# Reading an antibody interface on NapD

The surface this antibody Fv covers on the bacterial chaperone NapD is made largely of β-strands, with a helix alongside. The structures are models, and every verdict on binding is computed from them rather than measured.

Target sequence: MNIAGVLIHSLPGSTETVKHSLTTLPGVEVHAVSADGRMVVTVEGESADALADAFRGFNNMSGVLSAAMVYHHFDSDSGQET

Starting design: VH: QVQLVQSGAEVKKPGSSVKVSCKASGGSISDLAISWVRQAPGQGLEWMGWIIPIFGMANYAQKFQGRVIITADESSNTAYMELNSLKSEDTAVYYCAKIKRFLFGRYGVAPLSALDIWGQGTMVTVSS VL: DIVLTQTPLSLPVSLGDQASISCRSSQSLVSSNGKTNLHWYLQKPGQSPKLLIYKVSNRDSGVPDRFSGSGSGTDFTLKISRVEAEDLGVYFCSQYDVSPDYTFGAGTKLELK

Predicted starting complex, target first:
């Protein structure tokens, strides 16, 4: 299992649209949304490549000003990453 | 192991404010996400808001929007909840609690909304 | 807002009984990505709440295996296979939605007959 934490910042007025779009993506969960359009998001995937593709998608999403990976964990066989 | 220790009981007059502290030990407040929950005597639990100190992000329940301010001070390793314009119905025990497996941290996997470590509670009594 | 309804509000038992507590949501708690943020807490007299079960069926560290959670959609159940004295208290279910809607059930008091 692979997971990344992403901080997304949306354009003013696009926050609900971006939040909705994110919640429809497989493996993506929105955990927090601030009034200024910042969102704490996790994405789970089968591989590092799948996470990279999702992250690239966030940066290309309409209404997104920026997406920054702030945390990631690659669980190649649990315990090896600790 | 993270522990949360809260400030002592307070008696307040209507219209005043209260600021309850929640000091973390066994870990840095900057690695946590902290929720505040209250419980009126003989009643259930009511969520007030949370803070994610590392991002400077806070959200509040609609009922408390405009009356509650949740902050964190990294230098004292302490989170705070301030409730303004107190009324008698604000008489309650106030708890801080950390969110299980917050996403920022060396061993975090994914944030869960569950509250796994709770402070001991702070009784706030509002009476004239 | 999502409303959680717990039944029963009071559950008198004898030690050794099986106990079952229901939590029903006013709308489905399954998010579009299949996750369900439904949790259970126990508050013993004079104590802070303690997490028992997170995300429907996962026991928190140190929680005995006599506790189990189940359910999906709108209907969730906490079961205790054999009630012990330390299990007495008030049980709360809770849910979280990012909008931000964090709500608790009213509680179920597990008490001796």
């Amino acid at each position: 299992m692979n997971i990344a934490g992403v901080l997304i910042h949306s354009l003013p007025g696009s926050t609900e649209t971006v939040k909705h779009s994110l919640t429809t993506l497989p493996g993506v969960e929105v955990h927090a949304v601030s009034a200024d359009g910042r969102m704490v998001v996790t994405v789970e995937g089968e591989s590092a490549d799948a996470l990279a593709d999702a992250f690239r998608g966030f940066n290309n999403m309409s209404g997104v000003l920026s997406a920054a990976m702030v945390y990631h964990h690659f669980d190649s066989d649990s315990g090896q990453e600790t | 192991q993270v522990q949360l220790v809260q400030s002592g009981a307070e008696v307040k007059k209507p219209g005043s404010s209260v600021k309850v502290s929640c000091k973390a030990s066994g870990g840095s407040i900057s690695d946590l996400a902290i929720s505040w929950v209250r419980q009126a005597p003989g009643q259930g639990l009511e969520w007030m808001g949370w803070i994610i100190p590392i991002f400077g992000m806070a959200n509040y329940a609609q009922k408390f929007q405009g009356r509650v301010i949740i902050t964190a001070d990294e230098s004292s390793n302490t989170a705070y909840m301030e409730l303004n314009s107190l009324k008698s119905e604000d008489t309650a025990v106030y708890y801080c609690a950390k969110i299980k497996r917050f996403l920022f941290g060396r061993y975090g996997v994914a944030p869960l909304s569950a509250l796994d470590i709770w402070g001991q509670g702070t009784m706030v009594t509002v009476s004239s | 807002d999502i409303v959680l309804t717990q039944t029963p509000l009071s559950l008198p038992v004898s030690l050794g009984d099986q106990a079952s507590i229901s939590c029903r949501s006013s709308q489905s708690l399954v998010s579009s990505n299949g996750k369900t943020n439904l949790h259970w807490y126990l508050q013993k007299p004079g104590q802070s709440p303690k997490l028992l079960i997170y995300k429907v069926s996962n026991r928190d560290s140190g929680v005995p295996d006599r506790f189990s959670g189940s359910g999906s959609g709108t209907d969730f159940t906490l079961k205790i296979s054999r009630v012990e004295a330390e299990d007495l208290g008030v049980y709360f279910c809770s849910q979280y939605d990012v909008s931000p809607d964090y709500t608790f059930g009213a509680g179920t008091k597990l008490e001796l007959k």

Binder residues are labelled heavy or light and numbered sequentially along each chain; unlabelled residues belong to the target. Each mutant is built on the running best and replaces it only by coming out ahead in the prediction.

## 1. Heavy 57

Heavy M57, in CDR-H2, rests against R38 and V40. What does M to W at position 57 do?

Computed binding goes down, and the model cannot place the mutant reliably. A rigid indole may not fit where flexible methionine does.

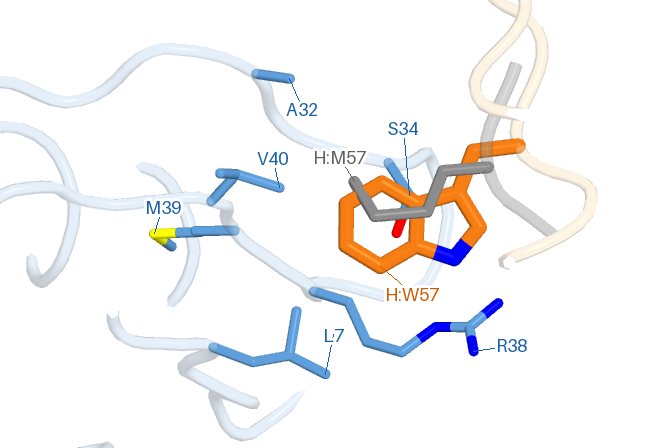
Heavy M to W at position 57 near R38 and V40, with the old side chain gray, the new one orange and target residues blue. Here and below, any dashes link polar atoms that lie close in one sampled model; some don't hold up in repeat predictions, and the text doesn't count them.

## 2. Heavy 55 and 103, light 99

Heavy F55 contacts V40 and V70 and hydrogen-bonds through its backbone to R38. Heavy L103 grazes G5, T42 and Y71, and light S99 hydrogen-bonds to K19. What follows from heavy F to P at position 55, heavy L to Y at 103 and light S to E at 99?

Predicted affinity is far lower, with no trustworthy binding geometry. Proline lacks both an aromatic ring and a backbone NH, making it a suspect, but the mutations are not separated.

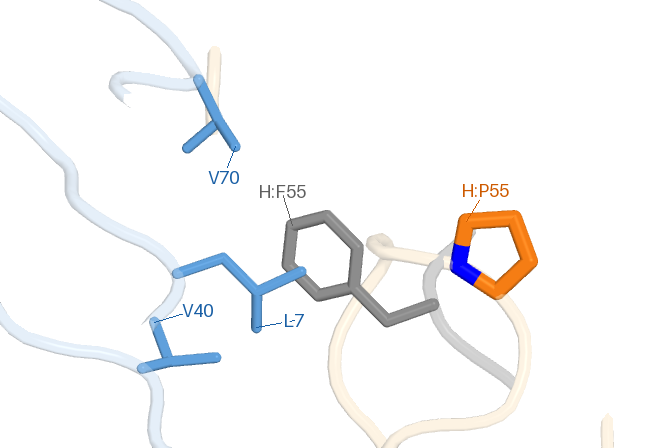
Heavy F to P at position 55, with L7, V40 and V70.

## 3. Heavy 111

Heavy P111, in CDR-H3, lies against H31 and T42. How does P to G at position 111 fare?

Computed binding is essentially unchanged, so proline stays. Glycine makes a backbone hydrogen bond to H31, perhaps offsetting the lost packing.

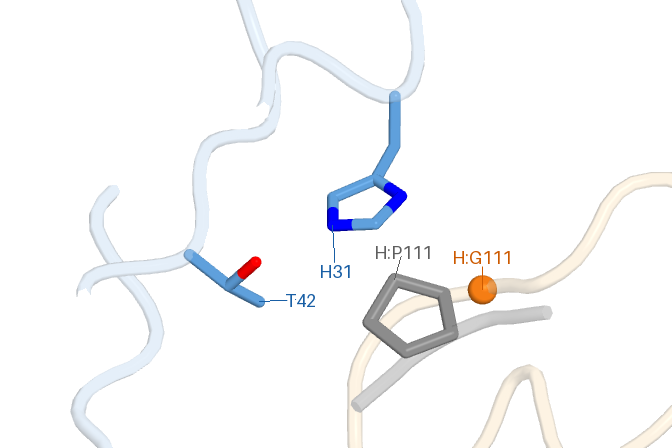
Heavy P to G at position 111, with H31 and T42.

## 4. Heavy 55, 101 and 102

Heavy F55 sits against V40 and V70, while heavy R101 and F102, in CDR-H3, have no lasting target contacts. What happens with heavy F to Y at position 55, R to S at 101 and F to R at 102?

The mutant is predicted to bind far better and becomes the running best. Tyrosine keeps the old contacts and adds L7. Serine hydrogen-bonds through its backbone to the terminal T82, and arginine pairs with E44 and touches G79. Engaging the target's tail plausibly helps, though this mutant cannot apportion credit.

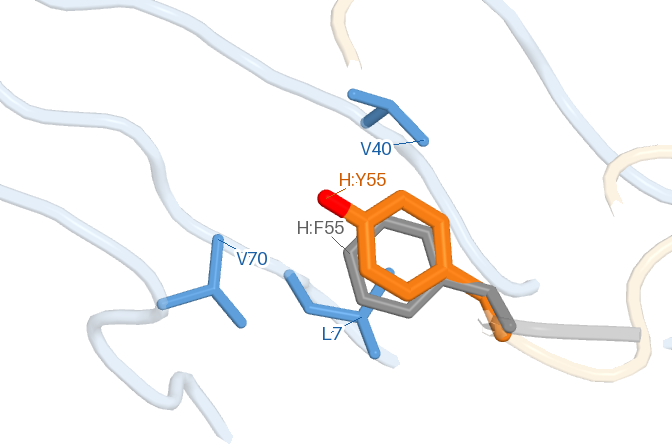
Heavy F to Y at position 55, with L7, V40 and V70.

## 5. Heavy 102 and 109, light 55

Heavy R102 forms a salt bridge with E44, heavy V109 brushes V40, and light K55 pairs with E29. Where do heavy R to L at position 102, heavy V to I at 109 and light K to H at 55 lead?

This mutant comes out behind in the prediction. Isoleucine reaches Y71, but both salt bridges vanish and the binder moves. Removing positive charges beside acidic residues may contribute.

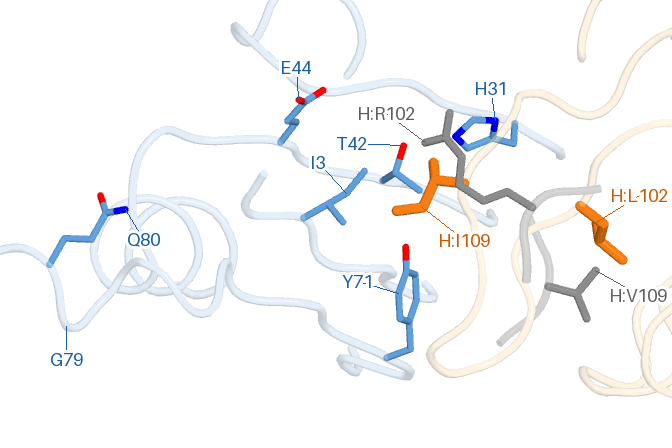
Heavy R to L at position 102 and V to I at 109, with E44, Y71 and G79.

## 6. Heavy 111

Heavy P111 now both touches H31 and shares a backbone hydrogen bond with it. What does P to G at position 111 do in this background?

Computed binding goes up, and glycine is carried forward. The H31 bond remains; heavy N59 gains a bond to the A35 backbone and heavy F104 reaches S78, although the salt bridges of heavy R102 and light K55 disappear. Flexibility may let the remodelled loop settle, which could explain why the same mutation was neutral earlier.

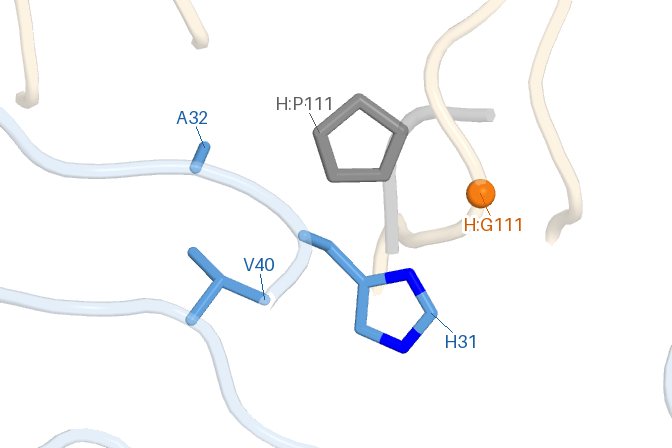
Heavy P to G at position 111, with H31, A32 and V40.

## 7. Heavy 59

Heavy N59, in CDR-H2, hydrogen-bonds to the backbones of V33 and A35 and touches S34. What is the effect of N to R at position 59?

Predicted affinity is much lower. Arginine only skims V33. A short amide seems matched to this stretch of backbone in a way that the longer side chain is not.

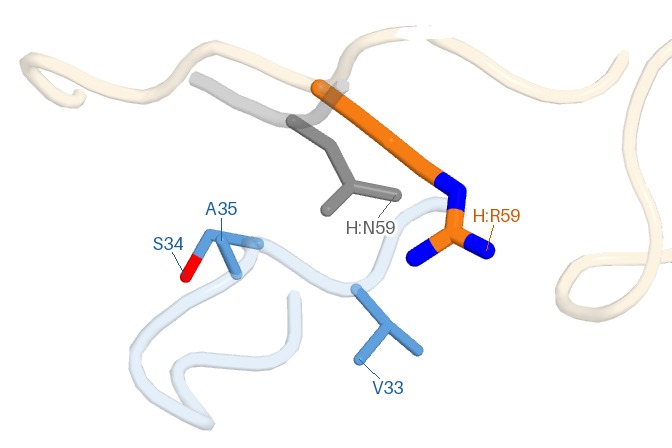
Heavy N to R at position 59, with V33, S34 and A35.

## 8. Heavy 55

Heavy Y55 nestles against L7 and V40. How does Y to F at position 55 compare?

It falls far behind in the prediction. Phenylalanine spreads onto G5, V6, V70 and Y71, while heavy S101 and L103 each lose a contact with T82. This reversal isolates a preference for tyrosine, but no hydroxyl bond explains it; the ring's placement may affect the distant tail contacts.

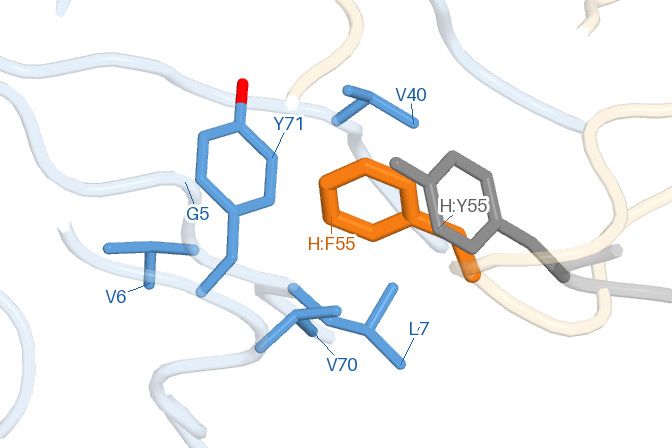
Heavy Y to F at position 55, with G5, V6, L7, V40, V70 and Y71.

## 9. Heavy 101, 103 and 110

Heavy S101 and L103 pair backbone to backbone with T82 and Q80, respectively, and heavy A110 touches H31. What comes of heavy S to N at position 101, L to N at 103 and A to R at 110?

The mutant is predicted to bind far worse. Arginine finds I3 and E44, but the binder repositions and neither asparagine holds the target. The new salt bridge apparently cannot replace the tail pairing.

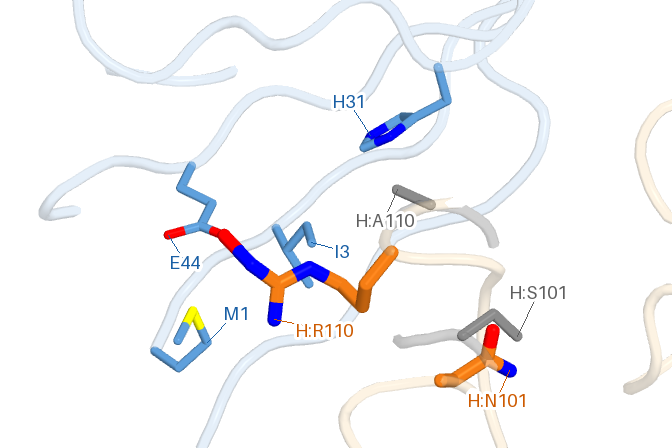
Heavy A to R at position 110 and S to N at 101 near I3, H31 and E44, with the old binder laid onto the new pose.

## 10. Light 35

Light K35, in CDR-L1, lies against E29 and forms a salt bridge with it. What does K to Y at position 35 bring?

Computed binding goes down sharply. Tyrosine still touches E29 but cannot complement its charge, suggesting that the ion pair is what counts.

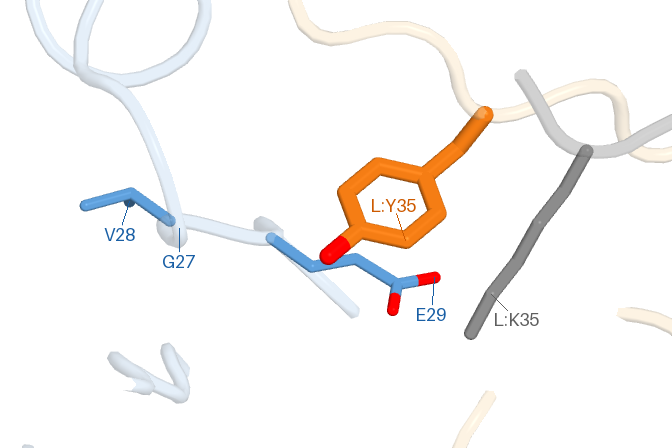
Light K to Y at position 35, with G27, V28 and E29.

## 11. Heavy 101

Heavy S101 hydrogen-bonds with T82. How does S to D at position 101 turn out?

Predicted affinity is lower. Aspartate makes no persistent contact, and heavy K98 also releases T82. The acidic tail may repel it, though the earlier loss of contact with neutral asparagine suggests size could matter too.

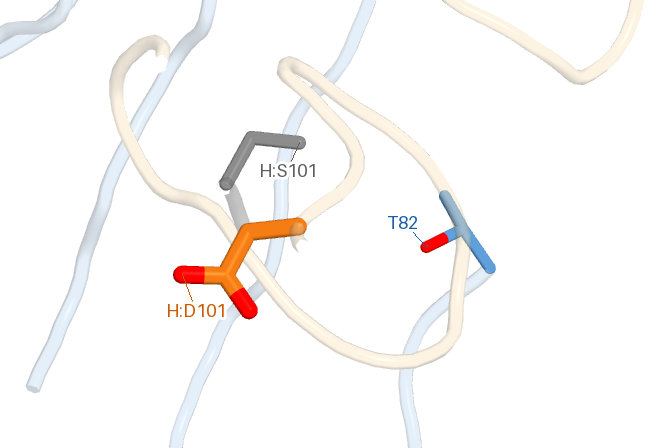
Heavy S to D at position 101, with T82.

## 12. Heavy 31 and 104, light 98

Heavy D31 has no regular partner. Heavy F104 contacts I3, Y71, S78 and G79, and light V98 touches K19 and V30 through V33. What results from heavy D to H at position 31, heavy F to Y at 104 and light V to P at 98?

The mutant comes out ahead in the prediction, and all three are kept. Tyrosine adds H73 and a hydrogen bond to the S78 backbone, while histidine just reaches T82. Proline covers only V30 through A32, but neighbouring light D97 now pairs with K19 and light S99 bonds to E16. Any of these changes could contribute.

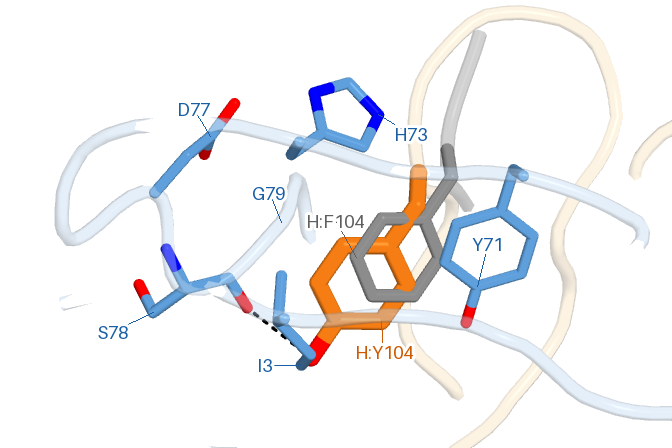
Heavy F to Y at position 104, with I3, Y71, H73, S78 and G79.

## 13. Heavy 107

Heavy Y107, in CDR-H3, makes glancing contact with V70. What about Y to R at position 107?

This is predicted to bind better and becomes the running best. Arginine merely brushes V70 and Y71, which explains little. Heavy R102 gains a bond to the S78 backbone, so the benefit may be indirect.

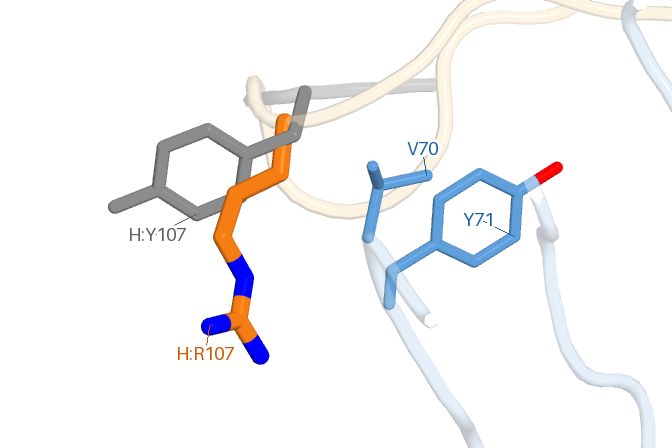
Heavy Y to R at position 107, with V70 and Y71.

## 14. Heavy 99, 102 and 116

Heavy I99 and D116 graze T82, and heavy R102 hydrogen-bonds to the backbones of S78 and G79. How do heavy I to L at position 99, R to M at 102 and D to E at 116 fare?

Computed binding goes down steeply. Leucine and glutamate lose touch, methionine only skims I3, E44 and E81, and the binder slides. Methionine cannot donate arginine's hydrogen bonds, a plausible but unisolated cause.

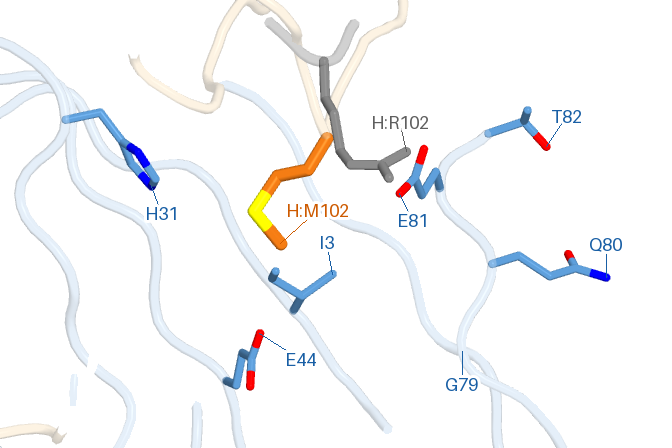
Heavy R to M at position 102, with I3, E44, G79 and E81.

## 15. Heavy 102

Heavy R102 still holds the S78 and G79 backbones. What does R to N at position 102 do alone?

Predicted affinity is far lower. Asparagine finds no stable partner, the binder sits differently, and heavy K98 loses T82. Alongside leucine and methionine, this suggests the site needs arginine's combination of reach, charge and hydrogen-bond donors.

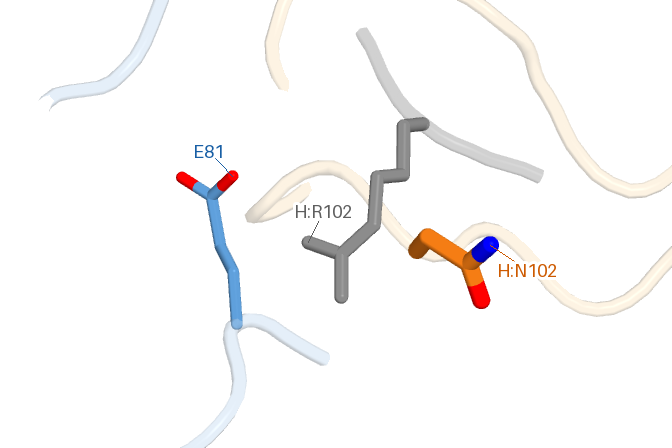
Heavy R to N at position 102 near E81, with the old binder laid onto the new pose.

## 16. Heavy 55, 104 and 105

Heavy Y55 meets R38 and V40, heavy Y104 spans I3, Y71, H73, S78 and G79, and heavy G105 brushes H73. What follows from heavy Y to I at position 55, Y to S at 104 and G to D at 105?

The mutant is predicted to bind much worse, and its placement is uncertain. Losing both rings probably removes important packing, and aspartate may suit the acidic tail poorly.

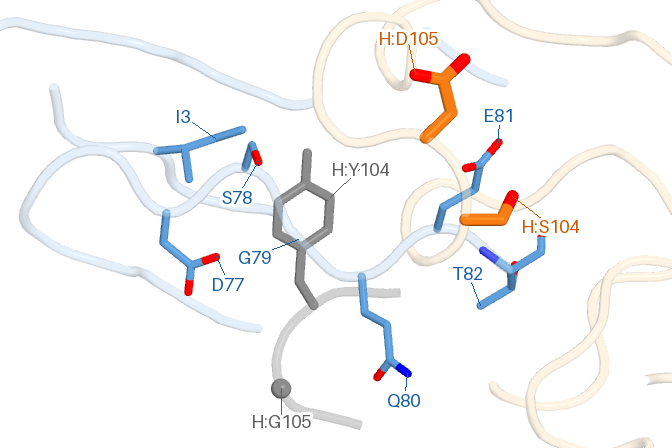
Heavy Y to S at position 104 and G to D at 105 near I3, S78 and G79, with the mutant laid onto the earlier design's pose.

## What NapD wants from a binder

Mutant 13 is the overall best, with a confidently modelled interface and far higher predicted affinity than the start.

Final design: VH: QVQLVQSGAEVKKPGSSVKVSCKASGGSISHLAISWVRQAPGQGLEWMGWIIPIYGMANYAQKFQGRVIITADESSNTAYMELNSLKSEDTAVYYCAKIKSRLYGRRGVAGLSALDIWGQGTMVTVSS VL: DIVLTQTPLSLPVSLGDQASISCRSSQSLVSSNGKTNLHWYLQKPGQSPKLLIYKVSNRDSGVPDRFSGSGSGTDFTLKISRVEAEDLGVYFCSQYDPSPDYTFGAGTKLELK

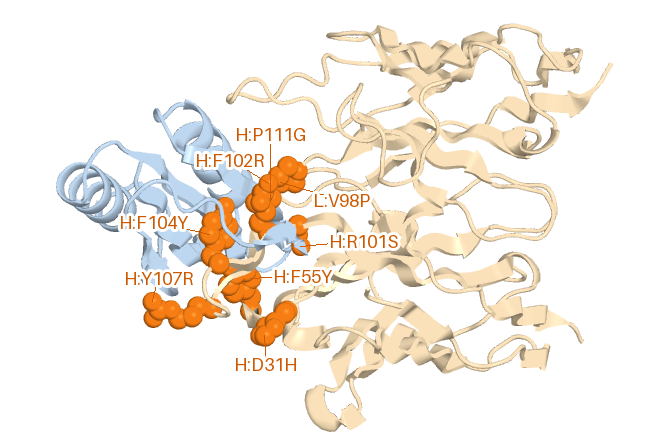
The final complex, with the target pale blue, the binder pale orange and side chains that differ from the start as orange spheres.

On the strands, the predictions favor tyrosine at heavy 55 and methionine at heavy 57 over V40, a short amide at heavy 59 for the V33 and A35 backbones, glycine at heavy 111 beside H31, and a positive charge at light 35 for E29. Light D97 and S99 meet the helix, though neither is tested alone.

Along the tail, from S78 to T82, they favor small, uncharged serine at heavy 101 and arginine at heavy 102, with heavy L103 pairing through its backbone. Arginine at heavy 107 also helps, perhaps indirectly, while tyrosine at heavy 104 is supported only in combination.

They disfavor extra bulk at heavy 57 or 59, an acid at heavy 101, and loss of charge at heavy 102 or light 35. Above all, they disfavor gaining contacts elsewhere at the expense of the hold on the tail.